# Substitutions in a minibinder against a Treponema phagedenis chemotaxis protein

The target is a methyl-accepting chemotaxis protein from Treponema phagedenis.

Target sequence: MSYKLSKKSEGLLQASSIIQNIASQTNLLAMNASIEAAHAGDSGKGFAVVAGEIRKLANETTIHGMEIAKILKETSEIINALKDSGKMAEQVFGSVFNLTNRFSTGKSYYAGNTRTEQT

Starting minibinder: MSPSEPEESEEEEAEEEEERVEEAAEMLIRFLKIDIKALKALTSATKNPKEKKKAQKLIKALEKLLERAEATRKKSH

Every structure and binding outcome described here comes from a computed prediction of the interface, not from measurement.

## L28->D

L28->D is predicted to be strongly deleterious. In the starting design, L28 on binder helix 1 packs against target A15, S16, I19 and I68. The variant has no reliable pose, but burying a carboxylate in this mostly nonpolar patch is probably costly.

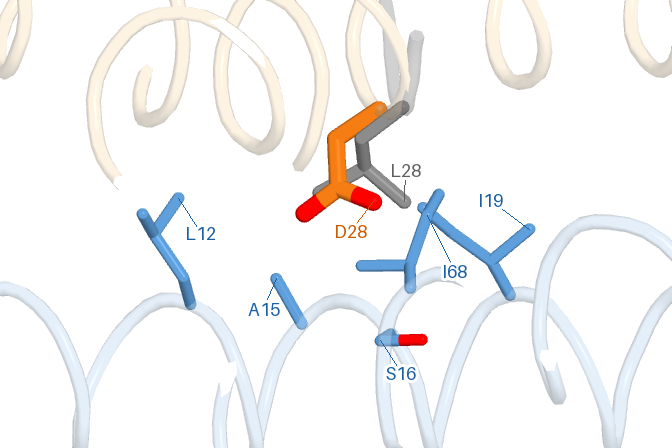
L28->D, with the old side chain in gray, the new one in orange and target residues, including A15, I19 and I68, in blue. These views use one predicted model apiece and draw its polar contacts as dashes; the text counts only contacts that most of the models share.

## E18->L

With E18->L, predicted affinity falls. Binder E18 lies against target L5, which might seem to suit a leucine. The new side chain cannot be placed with confidence, and the old contact does not explain the loss.

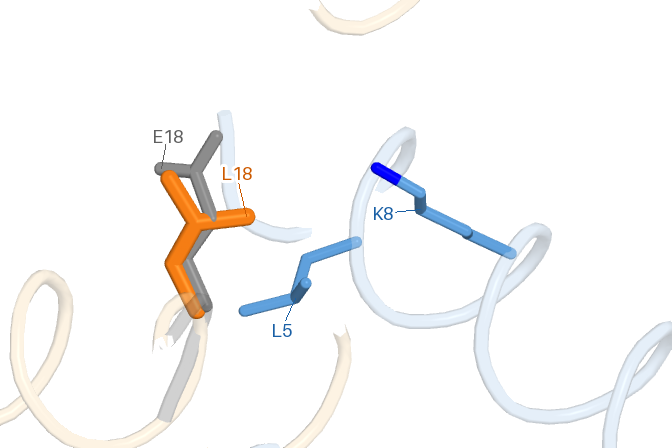
E18->L near target L5 and K8, overlaid on the incumbent's pose.

## R20->L/A24->L/L42->I

This design is predicted to bind worse. In the incumbent, R20 forms a salt bridge with target E74, A24 touches target L72, and L42 sits among target L29, F47 and I54. The new geometry is uncertain; the lost charge pair or a poorer fit at either nonpolar site could be responsible.

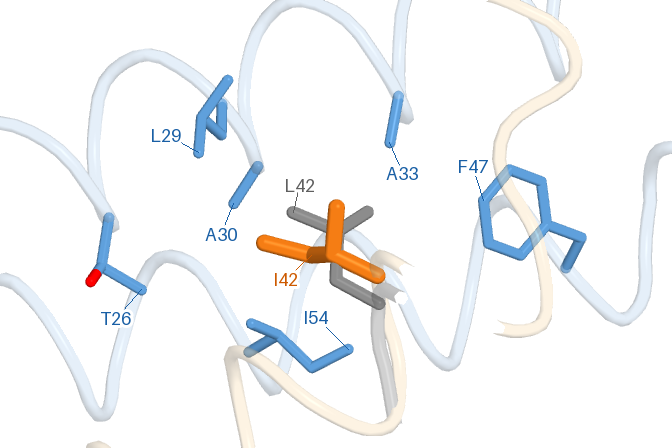
L42->I among target L29, F47 and I54.

## D35->E/E51->D/L62->K

A large predicted loss follows these substitutions. Binder D35 and E51 originally hydrogen-bond to target T26 and N32, respectively, while L62 on helix 2 meets target I22. No dependable pose emerges. Changing the acids' lengths may misalign their bonds, and lysine brings charge to a hydrophobic contact.

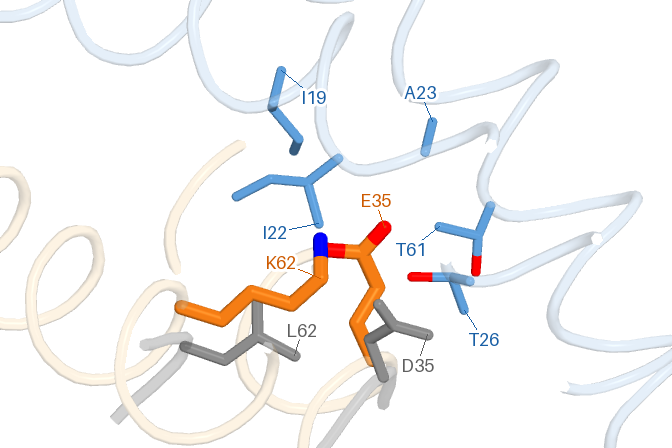
D35->E and L62->K with target I19, I22, T26 and T61.

## E17->K/R20->F/L58->I

Here the modelled interaction gets much weaker. The incumbent's E17 hydrogen-bonds to target T75, R20 pairs with target E74, and L58 rests on target I22 and Q25. With the new contacts unresolved, the effects of charge reversal, salt-bridge removal and altered branching cannot be separated.

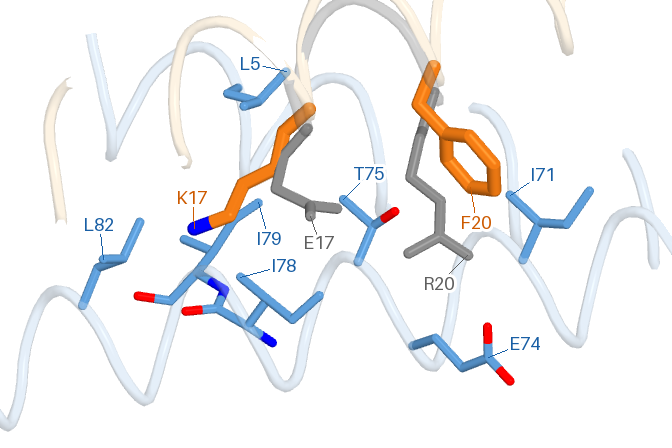
E17->K and R20->F near target E74, T75 and I78, superposed on the incumbent's pose.

## A55->I

A55->I is predicted to be deleterious. Binder A55 only grazes target L29, and the isoleucine's placement is uncertain. A beta-branched residue may crowd this spot or support helix 2 less well than alanine.

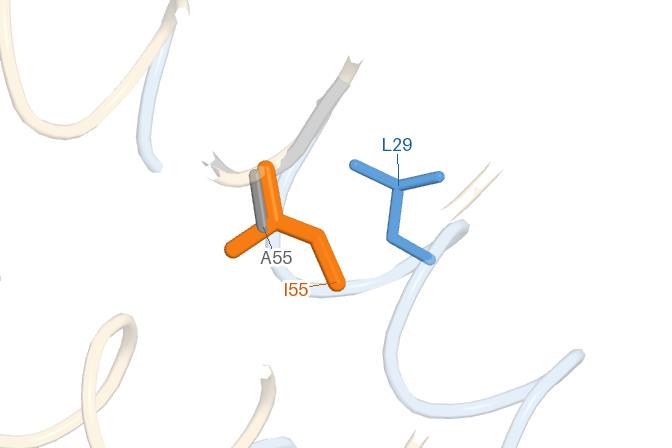
A55->I beside target L29.

## E17->L/E51->I/T72->I

Predicted affinity rises sharply, and this design becomes the incumbent. Binder L17 gives up the hydrogen bond to target T75 and packs against T75 and I78. Binder I51 loses the bond to target N32, keeps target L29 and reaches A33 and E36. Binder I72 adds target G11 to its contacts with K8 and L12.

All three replace polar side chains with aliphatic ones, which plausibly cost less to remove from water, though none can be credited alone. The gain comes despite lost packing of binder E13, A38 and L58 against target I78, I54 and I22, respectively.

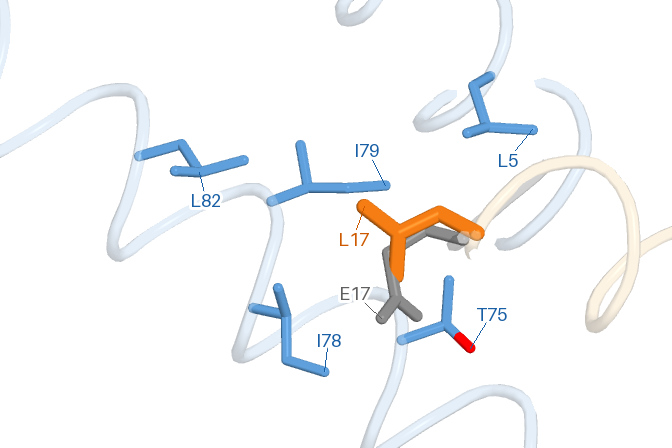
E17->L with target T75, I78 and neighboring residues.

## E18->L/K54->F/A61->Y

Against the new incumbent, this combination is predicted to bind far worse. Binder E18 and K54 contact target L5 and L29, respectively, and A61 just brushes target I22. The variant's arrangement is unclear. E18->L is already unfavorable alone, and the two aromatic rings may add crowding.

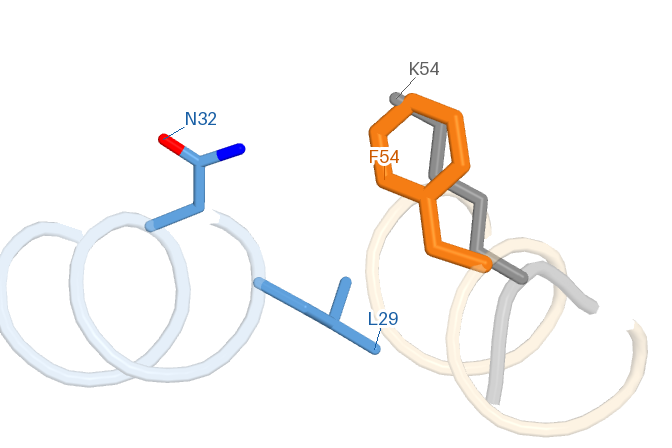
K54->F near target L29 and N32, overlaid on the incumbent's pose.

## R20->Y/M27->F/L39->Y

These substitutions bring a large predicted loss. They remove the arginine that pairs with target E74 and put rigid rings where binder M27 meets target I68 and binder L39 meets target T26. Excess bulk along helix 1 is a possible cause, although there is no trustworthy pose to check.

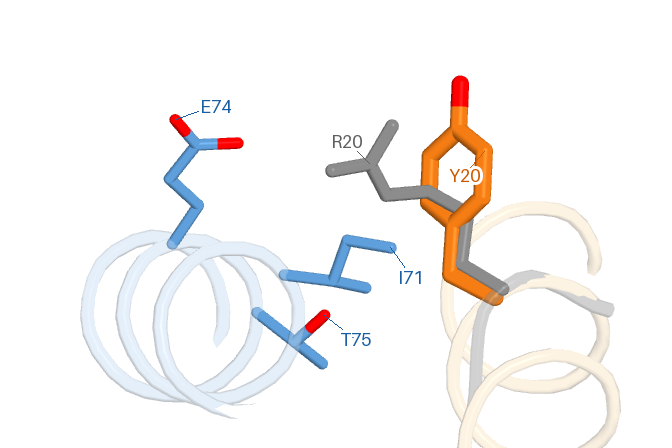
R20->Y beside target I71, E74 and T75.

## E13->Q/R20->K/E22->F

Predicted affinity falls steeply for this design. In the incumbent, E13 touches target L82, while R20 and E22 form salt bridges with target E74 and K8. The replacement contacts are unknown. Lysine could preserve the first bridge, but phenylalanine cannot supply the second.

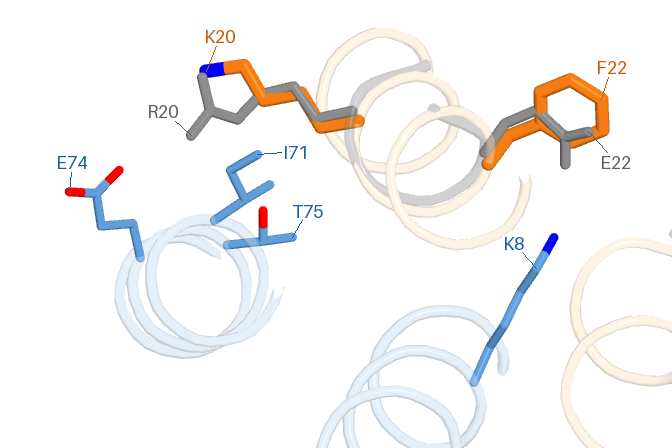
R20->K and E22->F with target E74 and K8, superposed on the incumbent's pose.

## D35->L/L62->I/L65->V

The modelled interaction becomes far weaker. The incumbent's D35 now hydrogen-bonds to target T61, whereas L35 only skims target I22, T26 and T61. Binder I62 retains target I22, and the shorter V65 keeps target A15 and I18 but loses I19.

New contacts of binder L17 with target L5 and binder N48 with target E36 apparently fail to offset the missing bond and thinner packing.

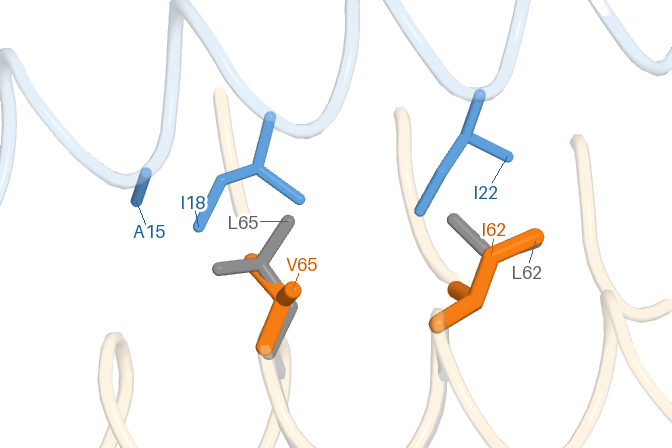
L65->V and L62->I against target A15, I18 and I22, with the incumbent laid onto the new pose.

## E13->R/L62->F/I72->V

This set is predicted to be highly deleterious. Beforehand, binder E13 meets target L82, binder L62 meets target I22, and binder I72 covers target K8, G11 and L12. The variant does not dock convincingly, so reversed charge, added bulk and a shortened side chain all remain possible causes.

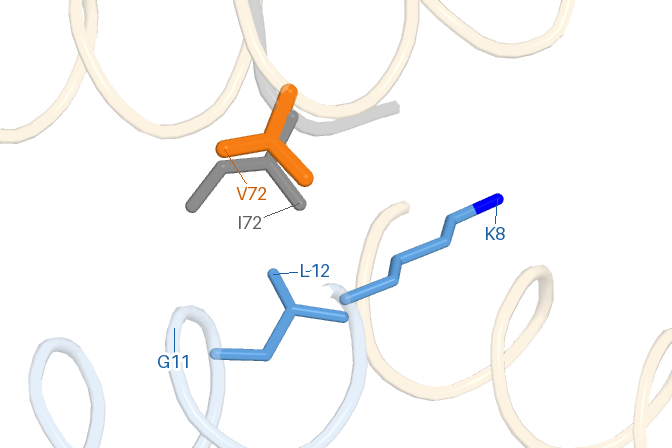
I72->V near target K8, G11 and L12, overlaid on the incumbent's pose.

## M27->Q/L39->G/L65->V

The design is predicted to bind much worse. All three substitutions reduce nonpolar surface, facing target I68, T26 and the A15, I18 and I19 patch, respectively. Glycine may also loosen helix 1, but no reliable complex is available to support either explanation.

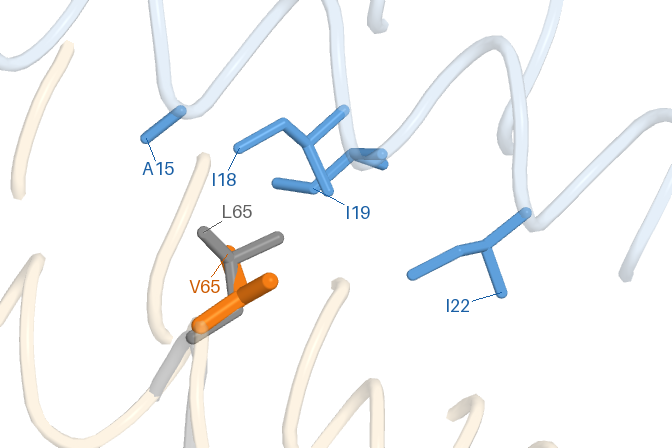
L65->V with target A15, I18, I19 and I22.

## E13->V/L39->F/K75->R

The result is a large predicted loss. Binder E13 and L39 contact target L82 and T26, respectively, while binder K75 has no consistent partner. The new pose is uncertain. Tyrosine, glycine and phenylalanine at position 39 all occur in losing designs, suggesting that leucine's size suits the site, although none is tested alone.

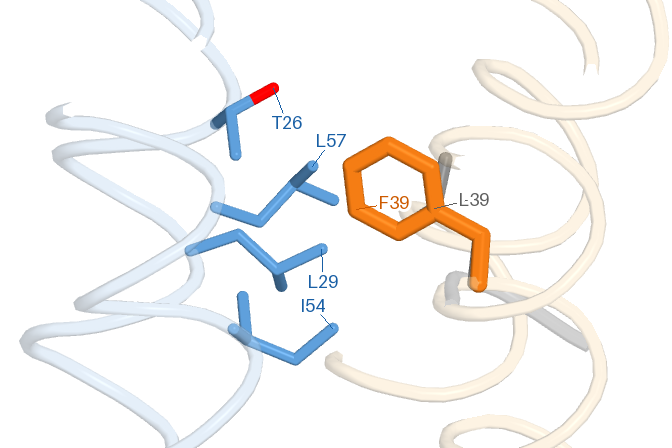
L39->F among target T26, L29, I54 and L57.

## I34->K

I34->K gives a large predicted gain and is carried forward. Like the isoleucine, binder K34 packs against target L57, presumably through its methylene chain, which could leave the charge in water. Elsewhere, binder E13 regains target I78, binder M27 adds target H64, and binder F31 adds target L57. The local contact does not explain the gain, but these additions suggest that helix 1 seats more closely.

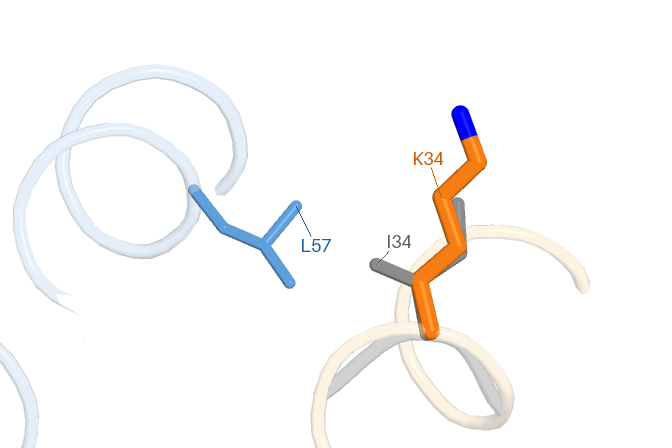
I34->K beside target L57.

## A45->F/A55->W/S76->W

With these substitutions, predicted affinity falls far below the incumbent's. Binder A45 lies against target F47, binder A55 at the edge of target L29, and binder S76 against target K8. The rings cannot be positioned reliably and may be too large, consistent with the earlier loss from A55->I.

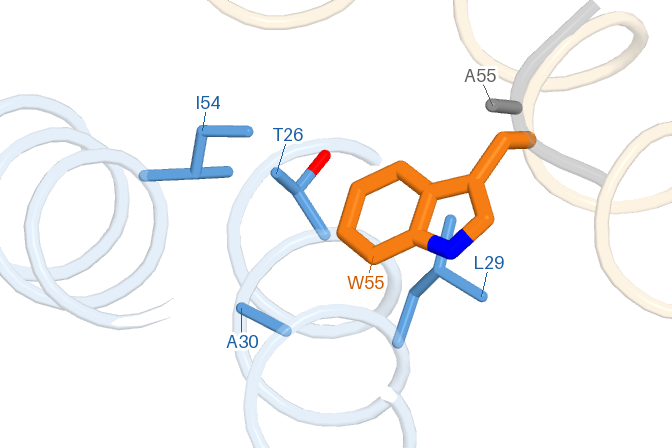
A55->W near target T26, L29, A30 and I54, superposed on the incumbent's pose.

## Final design: E17->L/I34->K/E51->I/T72->I

The best design carries these four substitutions and is predicted to bind far better than the start, with a confidently modelled interface.

Final sequence: MSPSEPEESEEEEAEELEERVEEAAEMLIRFLKKDIKALKALTSATKNPKIKKKAQKLIKALEKLLERAEAIRKKSH

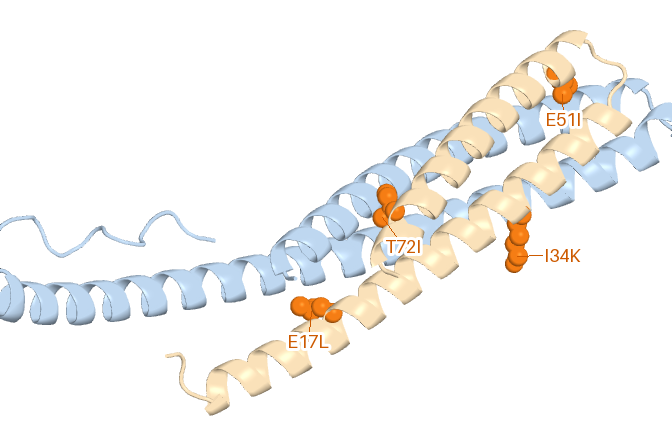
The final complex, with the target in pale blue, the binder in pale orange and the substituted side chains as orange spheres.

The predictions favor a long, mostly hydrophobic face spanning both binder helices. On helix 1, V21 meets target L5 and L72; L28 meets target A15, I19 and I68; F31 lies along target L57, E60, T61 and H64; and L42 sits among target L29, F47, V50 and I54. On helix 2, L62 and L65 cover target A15, I18, I19 and I22. Of these binder positions, only 28 is tested alone, and 21 and 31 are never varied.

The models also favor aliphatic residues at binder positions 17, 51 and 72 as a group, and lysine over isoleucine at 34. Greater hydrophobicity does not always help: glutamate is preferred to leucine at 18, and alanine to isoleucine at 55. Binder D35, which hydrogen-bonds to target T61, appears worth keeping.

The clearest thing to avoid is an acidic residue at binder position 28. On the weaker evidence of combined substitutions, the predictions also disfavor replacing binder R20, L39 or L62, shortening L65, and putting large aromatics in place of small residues such as A45, A55, A61 and S76.